The target is tRNA pseudouridine(13) synthase TruD from Gammaproteobacteria.

Target sequence: KAKPEHFKVVEELGYDFSGSGEQVMIRIRKTGENTSFVANELAKACGVKSKDVSWAGLKDRHAVTEHWLSVHMPQGKFPNLSLFLAQYPSIEVLAMQRHNKKLRPGDLRGNRFEVVLSEVTDVDDVLRRLAVVAQQGVPNY

Starting antibody Fv, with heavy and light chains each numbered sequentially: VH: QVQLVQSGAEVKKPGESVKVSCKASGYIFIFSDMHWVRQAPGQGLEWMGWIVVGSDKTQYNEKFKGRVTITADKSTSTAYMELSSLRSEDTAVYYCARLGPKYAYWGQGTTVTVSS VL: DIQMTQSPSSLSASVGDRVTITCKASQNIAILLAWYQQKPGKAPKLLISSAAVLASGVPSRFSGSGSGTDFTLTISSLQPEDFATYFCQQYFSNRWTFGQGTKVEIK

Folding the sequences together gives this model.
Amino acid sequence: KAKPEHFKVVEELGYDFSGSGEQVMIRIRKTGENTSFVANELAKACGVKSKDVSWAGLKDRHAVTEHWLSVHMPQGKFPNLSLFLAQYPSIEVLAMQRHNKKLRPGDLRGNRFEVVLSEVTDVDDVLRRLAVVAQQGVPNY
Amino acid sequence: QVQLVQSGAEVKKPGESVKVSCKASGYIFIFSDMHWVRQAPGQGLEWMGWIVVGSDKTQYNEKFKGRVTITADKSTSTAYMELSSLRSEDTAVYYCARLGPKYAYWGQGTTVTVSS
Amino acid sequence: DIQMTQSPSSLSASVGDRVTITCKASQNIAILLAWYQQKPGKAPKLLISSAAVLASGVPSRFSGSGSGTDFTLTISSLQPEDFATYFCQQYFSNRWTFGQGTKVEIK
Repeated sequence: KAKPEHFKVVEELGYDFSGSGEQVMIRIRKTGENTSFVANELAKACGVKSKDVSWAGLKDRHAVTEHWLSVHMPQGKFPNLSLFLAQYPSIEVLAMQRHNKKLRPGDLRGNRFEVVLSEVTDVDDVLRRLAVVAQQGVPNY
Repeated sequence: QVQLVQSGAEVKKPGESVKVSCKASGYIFIFSDMHWVRQAPGQGLEWMGWIVVGSDKTQYNEKFKGRVTITADKSTSTAYMELSSLRSEDTAVYYCARLGPKYAYWGQGTTVTVSS
Repeated sequence: DIQMTQSPSSLSASVGDRVTITCKASQNIAILLAWYQQKPGKAPKLLISSAAVLASGVPSRFSGSGSGTDFTLTISSLQPEDFATYFCQQYFSNRWTFGQGTKVEIK
């Protein structure tokens, strides 16, 4: 039985952030969590509406995922997420930066997958499974 | 249970190199990163660089640019830090560490003494 | 580089005292700040991350606060095992920097 720890998805946007602007870019790592749920709870923690939080692609809740969320916070402050992080031990904040554009669907260059393989007994089956994992690196729309 | 076990103490002369190993256990090595931090006697902590084990991507503190190399051997779950062209001010305890927002696992430290 | 300045550099205190250590960043680092405890001859131990999130297994007498540039570590009632050196660390940039340390000594 696969565990979330055996499947890691790392989003790569392929561009750098501007360092200024109305968007707070927040890099998160989450284990076993739905992206839209995390975004809604983050919006509450930041004091913004759910529509003010965006992402480039959905990530499988059955994995450890690292990806960006953008939060529209025009006043220039970084949010204080200490209580939010204490409430959700499955979520970690890895970075925060400012940027002048929100994330939109398809804004990512791709995903990097790290998969633990155990009890490998059929080479063709392993190759078929790796092909499925590789296709998940295509931007979601 | 996460463990980081480092190689033993080293005594070196100026101009030589040192390579410190850090054997990891208790977690999935290729899904993690490894940081190297040193501490000179009576001084604070100084970050040297890190490696993303799965991709071998590295970043270094530019203070050490050209002198530090960080690598990982996935088959033995061992990270390495090599510091070349040693100077007396490189005398320090060198730590490997797996650091995150909610955890920190440090090796026991490796003392490197550089004296003529 | 982001400079991290701790104060005080050392302090003397008795068991039961409330101890406060501050850390100031040379630029806004949001909440991306950690606190560590280090005893002689030992590696640092994580106490607090994200400015105020207590690490696993760390007693509740430790607390952190702050955001932006000014951060505080508080020990509400000092215990014998708390005599150590304390460091702050920013991880806002990939180039990590640490405060110079605060030594907490028995009075």

Every structure and effect described here is predicted, and none rests on a binding measurement.

With heavy S55D and light A30G, the first variant likely ranks far below the incumbent, which at this point is the starting design. In the incumbent, heavy S55 in CDR-H2 has no lasting contact with the target, while light A30 in CDR-L1 rests against target F78. Glycine removes that methyl group and makes the backbone more flexible, either of which could be costly. The variant cannot be placed reliably on the target, however, so the cause is uncertain. Neither replacement is kept.

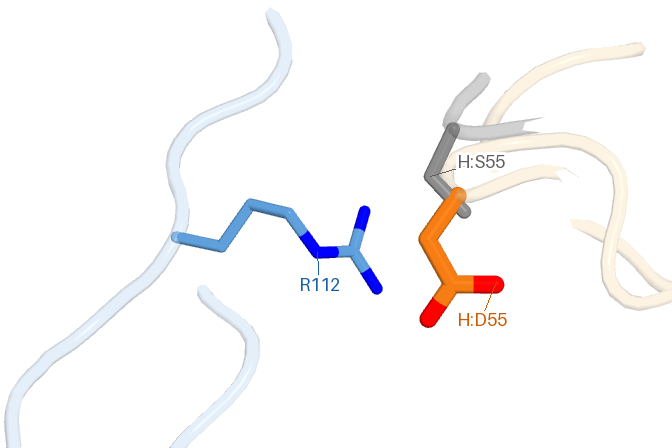
Heavy S55D is shown near target R112, with the old side chain gray, the new one orange and the target blue. These views use one predicted model apiece and draw its polar contacts as dashes; the discussion ignores those that don't recur across predictions.

With heavy F31W/D56G/K102R and light I31F applied, predicted binding to the target is enhanced. In CDR-H1, heavy W31 keeps the backbone hydrogen bond to target K8 and exchanges contacts with target E5 and V115 for F7 and V64. It also bonds to the backbone of target E114, as an indole NH can and a phenyl ring cannot. In CDR-H3, heavy R102 hydrogen bonds to the target backbone at L85, Y88 and I91, much as lysine does at L85, P89 and I91, and adds packing against target L85, P89 and E92.

Light F31 extends the contact with target N80, L81 and M96 to P79, L85 and V93, while heavy position 56 stays out of steady contact. The gain cannot be assigned to any single replacement, and all four pass into the new incumbent.

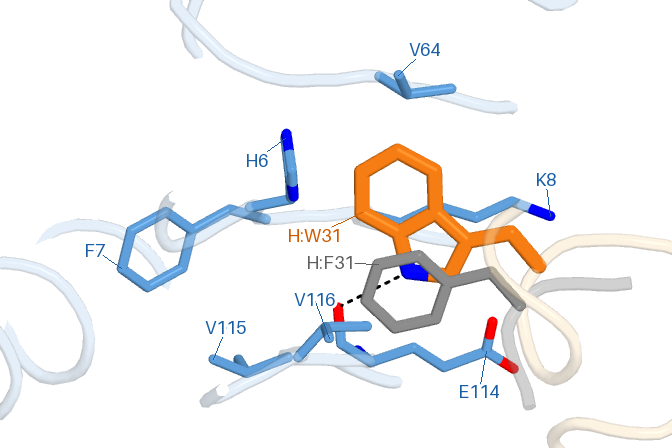
Heavy F31W is shown with target H6, F7, K8, V64, E114, V115 and V116.

The third variant carries heavy S55D/G100S: predicted binding improves over the incumbent. Heavy S55 now lies against target R112, and aspartate adds a salt bridge to that contact, although it also comes near the like charge of target E12. In CDR-H3, heavy S100 forms a hydrogen bond to target E92 where glycine has no steady partner. Either polar interaction could account for the gain, and both replacements are carried forward. Since S55D is acceptable here, light A30G becomes the likelier cause of the first variant's loss.

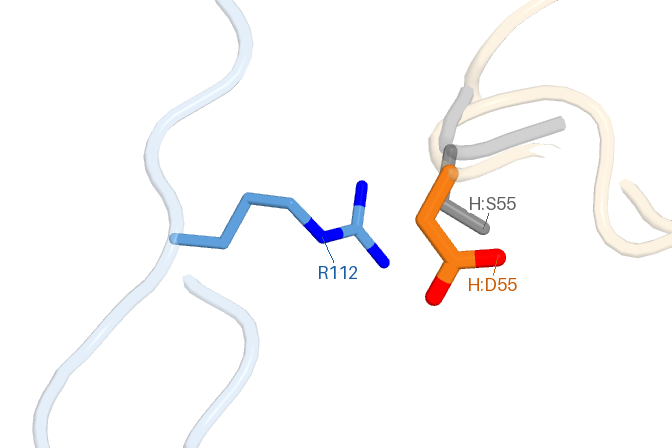
Heavy S55D is shown beside target R112.

With heavy I28K/P101R/Y103D and light F31I, the binder likely ranks far below the incumbent. In the incumbent, heavy I28 lies against target V116, heavy P101 meets target E92 and L94, and heavy Y103 has no regular partner. All three become charged, while light position 31 returns to its original side chain. No dependable complex emerges to separate these effects, although losing the proline may unsettle CDR-H3.

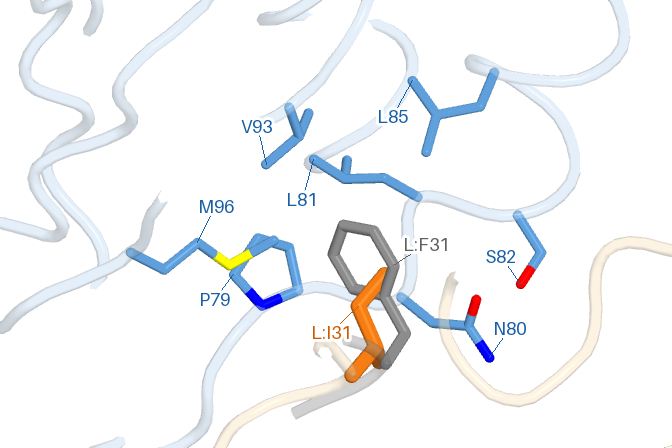
Light F31I is shown with target P79, N80, L81, S82, L85, V93 and M96.

With light A51G applied, binding is predicted to be maintained. This CDR-L2 residue only grazes target S82, whether as alanine or glycine, so its methyl group appears to contribute little. A tie leaves the incumbent in place.

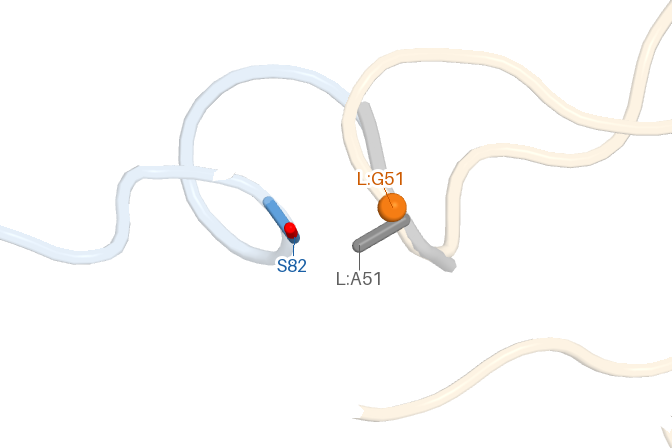
Light A51G is shown beside target S82.

The sixth variant carries heavy S100Y/P101Y: predicted binding deteriorates sharply versus the incumbent. Two bulky rings replace the serine that bonds to target E92 and the proline that fits against target E92 and L94. The resulting binding mode is unresolved. A reasonable inference is that this stretch of CDR-H3 needs compact residues, the rigidity of proline, or both.

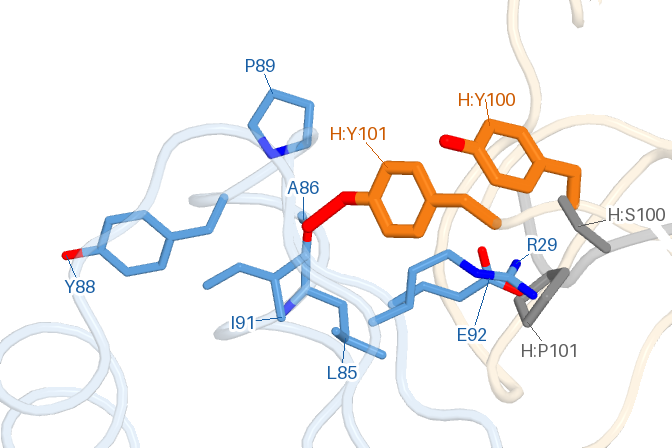
Heavy S100Y/P101Y is shown with target R29, L85, A86, Y88, P89, I91 and E92.

With heavy I28S/Y103F, the binder likely ranks alongside the incumbent. Heavy position 28 trades nonpolar contact with target V116 for a hydrogen bond to target E114, and heavy position 103 remains unengaged. Heavy W31 also changes partners, losing target H6, F7 and the backbone bond to K8, but gaining target R112, F113 and a hydrogen bond to E114. These exchanges seem to balance, and the incumbent stays.

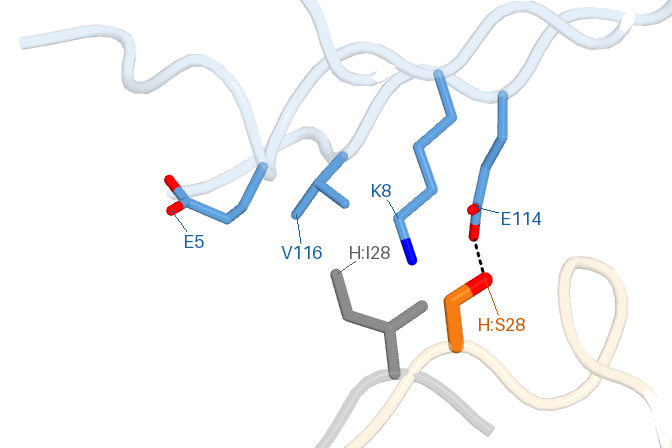
Heavy I28S is shown with target E5, K8, E114 and V116.

With heavy W31D/S100L/P101I/Y103F applied, predicted binding is greatly reduced, and the antibody finds no convincing position on the target. A small, charged aspartate is a poor substitute for the broad indole of heavy W31, particularly beside the acidic target residues E5 and E114. The variant also gives up the serine hydroxyl and proline ring of CDR-H3. Any of these losses could matter, whereas Y103F, tolerated in the previous variant, is a less likely cause.

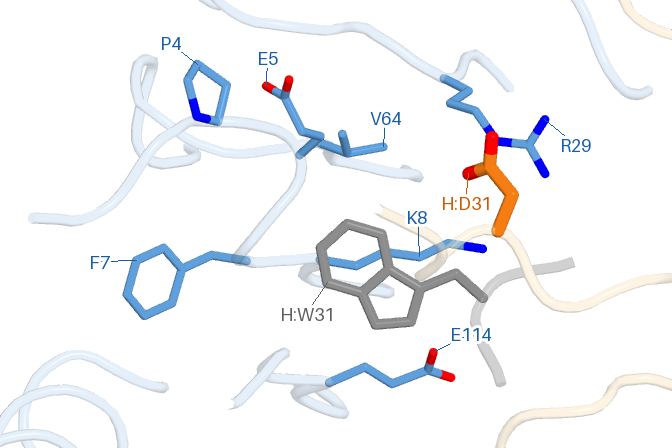
Heavy W31D is shown with target P4, E5, F7, K8, R29, V64 and E114.

The ninth variant combines heavy I28F/S100R/R102F with light A52T: modelled binding deteriorates severely versus the incumbent. Phenylalanine cannot supply the side-chain hydrogen bonds that heavy R102 offers the target backbone. Arginine at heavy position 100 complements target E92 in charge but may be too long for the site. Heavy I28, on target V116, and light A52, at the edge of target S82, also grow larger. Without a trustworthy complex, the loss cannot be divided among them.

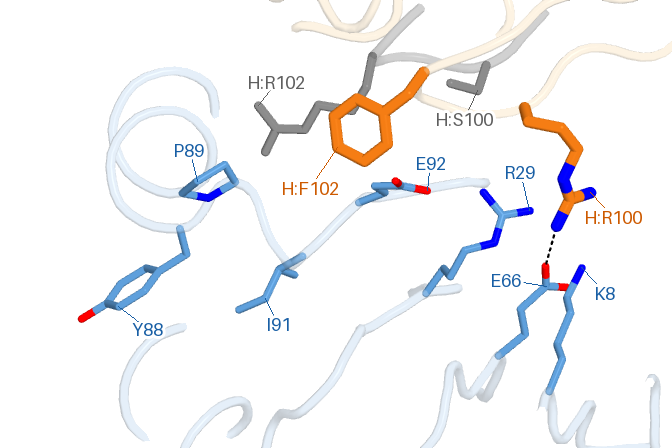
Heavy S100R/R102F is shown with target K8, R29, E66, Y88, P89, I91 and E92.

With heavy I30V/Y103L and light S50L/F92Y, the binder likely ranks far below the incumbent. The two heavy residues have little direct involvement in the incumbent's interface. Light S50, by contrast, makes a backbone hydrogen bond with target S82, and light F92 in CDR-L3 lies against target F78 and M96. Leucine might crowd the first site, and a tyrosine hydroxyl might suit the nonpolar second site poorly. The variant's placement is too uncertain to test either idea.

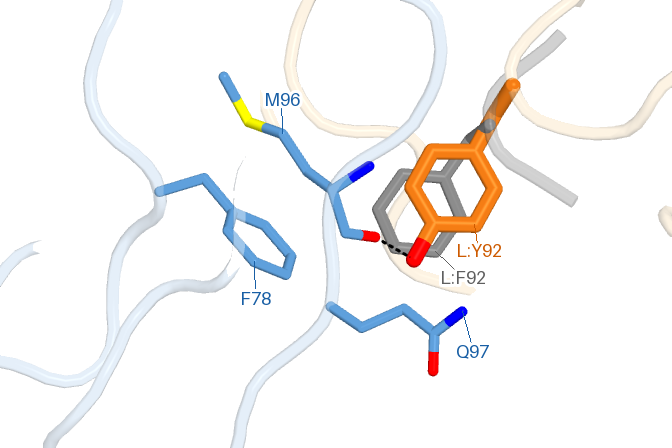
Light F92Y is shown with target F78, M96 and Q97.

With heavy I30N/W31Y/R102F and light F31I applied, binding is expected to be much reduced, and no clear arrangement of the complex results. Heavy I30 only brushes target E114, but heavy W31 and light F31 both cover broad surfaces and both become smaller. As in the ninth variant, R102F removes the donors that reach the backbone of target L85, Y88 and I91. The recurrence casts suspicion on that replacement without isolating it.

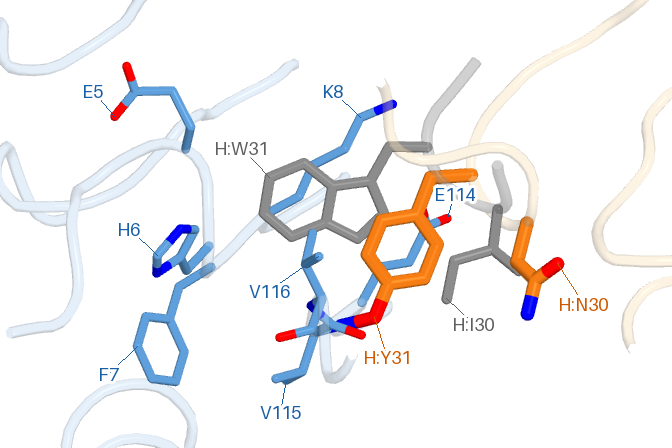
Heavy I30N/W31Y is shown with target E5, H6, F7, K8, E114, V115 and V116.

The twelfth variant carries light W96Y: predicted binding holds steady versus the incumbent. Neither aromatic residue at this CDR-L3 position engages the target consistently. Elsewhere, heavy W31 gains a hydrogen bond to target E114 and heavy D55 loses its packing against target R112, with no evident net effect. The replacement is not adopted.

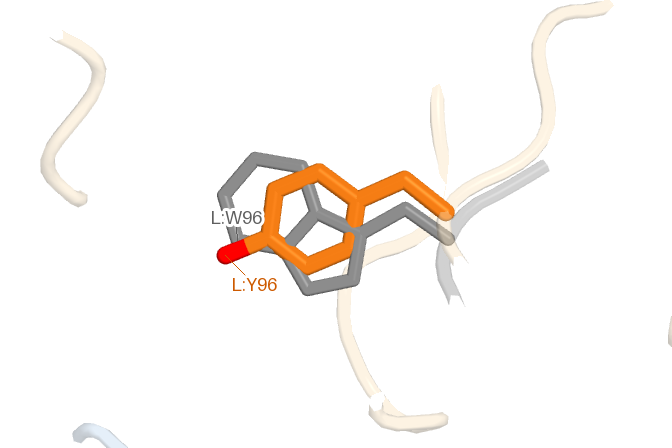
Light W96Y is shown with no target residue close enough to draw.

With heavy D55Y and light A51T, the binder likely ranks level with the incumbent, which is retained. Tyrosine still lies against target R112, but loses both the salt bridge and the unfavorable proximity of like charges at target E12. Light T51, like alanine, only skims target S82. The salt bridge thus appears dispensable, perhaps because the neighboring repulsion offsets it.

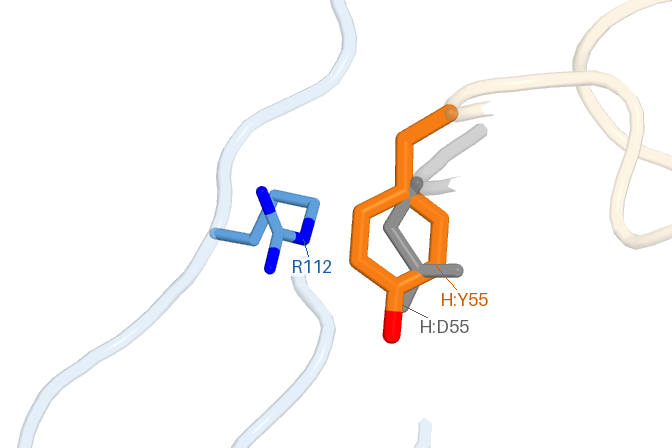
Heavy D55Y is shown beside target R112.

With heavy G54R/P101R and light A30R/A52L applied, predicted binding is strongly reduced. Each replacement enlarges a compact residue. Heavy P101 and light A30 normally sit against the target, at E92 and L94 and at F78 respectively, while heavy G54 and light A52 are marginal. The variant has no well-defined position on the target, but crowding or the burial of new charges could explain the result.

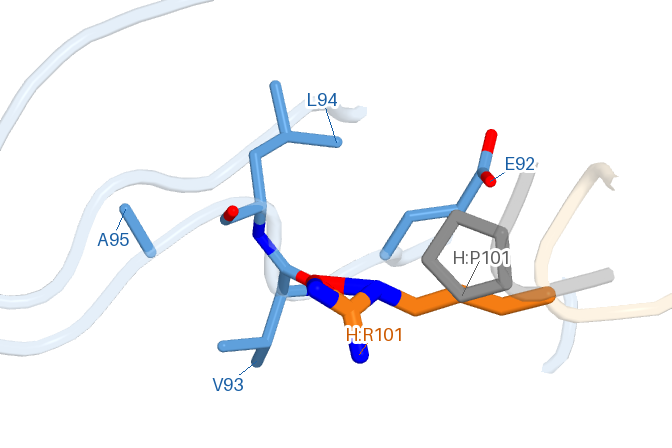
Heavy P101R is shown with target E92, V93, L94 and A95.

The fifteenth variant carries light F31I alone: predicted binding improves over the incumbent. Isoleucine retains target N80, L81 and M96 but gives up P79, L85 and V93. Heavy W31 also loses contact with target V64, and light L32 with target M96. The contacts do not explain the gain, which shows that touching more of the target need not mean fitting it better.

This variant becomes the incumbent. It suggests that the second variant improves in spite of light I31F, and that the fourth and eleventh suffer from their heavy-chain replacements.

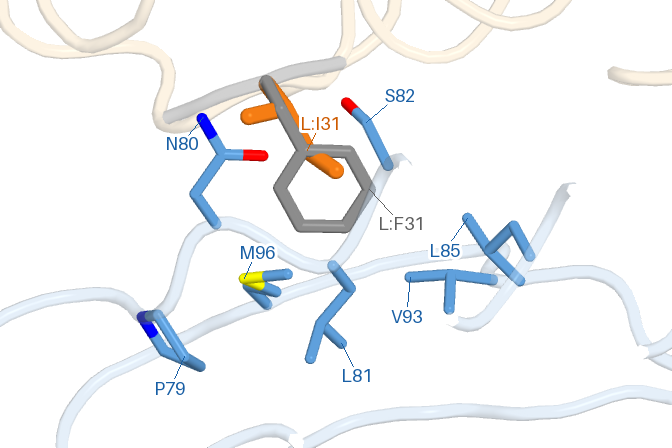
Light F31I is shown among target P79, N80, L81, S82, L85, V93 and M96.

With light I31T/F92T, the binder likely ranks far below the incumbent. Light T31 keeps target N80 but no longer reaches L81 or M96. Light T92 loses target F78 and makes only glancing contact with A95 and M96. Small polar side chains apparently leave this hydrophobic patch poorly covered, and a new contact between light A30 and target M96 does not compensate.

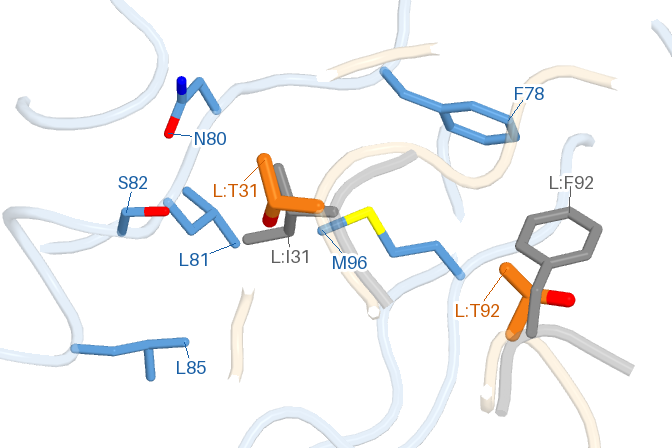
Light I31T/F92T is shown with target F78, N80, L81, S82, L85 and M96.

With heavy K57W and light A52Y applied, computed binding is greatly reduced. Heavy position 57 has no steady contact before or after. Light Y52 lies against target N80 and S82 and hydrogen bonds to N80, where alanine scarcely reaches S82. In exchange, light I31 loses target N80, light S50 loses its backbone bond to target S82, and light F92 loses target F78. The tyrosine may push the light chain out of place, although an effect of the tryptophan cannot be excluded.

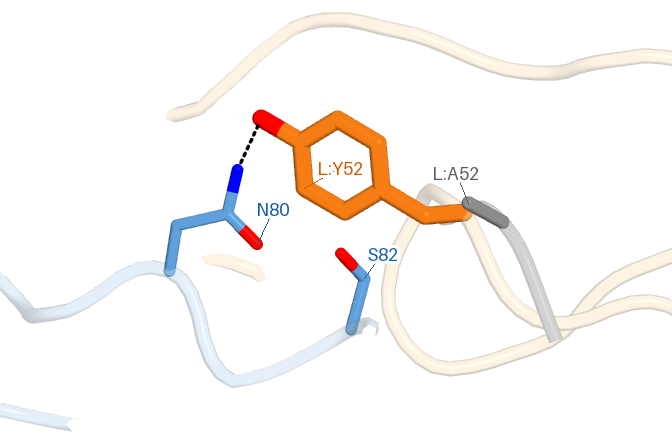
Light A52Y is shown with target N80 and S82.

The best design overall is the fifteenth variant, which carries heavy F31W/S55D/D56G/G100S/K102R and the original light chain. It is predicted to bind far better than the starting design, and its interface is modelled with confidence.

Final sequence: VH: QVQLVQSGAEVKKPGESVKVSCKASGYIFIWSDMHWVRQAPGQGLEWMGWIVVGDGKTQYNEKFKGRVTITADKSTSTAYMELSSLRSEDTAVYYCARLSPRYAYWGQGTTVTVSS VL: DIQMTQSPSSLSASVGDRVTITCKASQNIAILLAWYQQKPGKAPKLLISSAAVLASGVPSRFSGSGSGTDFTLTISSLQPEDFATYFCQQYFSNRWTFGQGTKVEIK

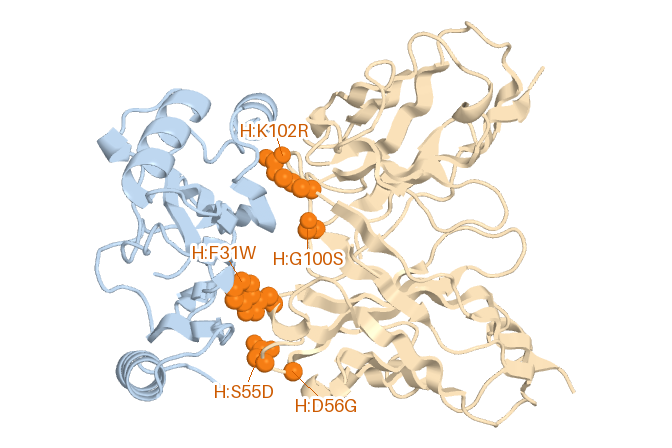
The whole final complex is shown with the target pale blue, the binder pale orange and the side chains that differ from the start as orange spheres.

On the heavy chain, the predictions favor a large aromatic residue at position 31, where tryptophan spans target E5 through K8, E114 and V116. In CDR-H3 they favor a small hydrogen-bonding S100 facing target E92, a compact P101 against target E92 and L94, and a long donor, R102, reaching the target backbone at L85, Y88, P89 and I91. These preferences are inferred from replacements made in groups. Heavy positions 28 and 55 and light positions 51 and 96 tolerate some variation.

On the light chain, the predictions favor closely fitted nonpolar side chains: A30 and F92 against target F78, L32 against target A95, and isoleucine in preference to phenylalanine at position 31, against target L81 and M96. Small residues at light positions 50 and 52 appear to preserve the backbone bond to target S82. The changes to avoid, by the same predictions, are added bulk at heavy positions 100 and 101 or light positions 50 and 52, loss of the donor at heavy position 102, and small polar or charged residues in place of the main hydrophobic contacts.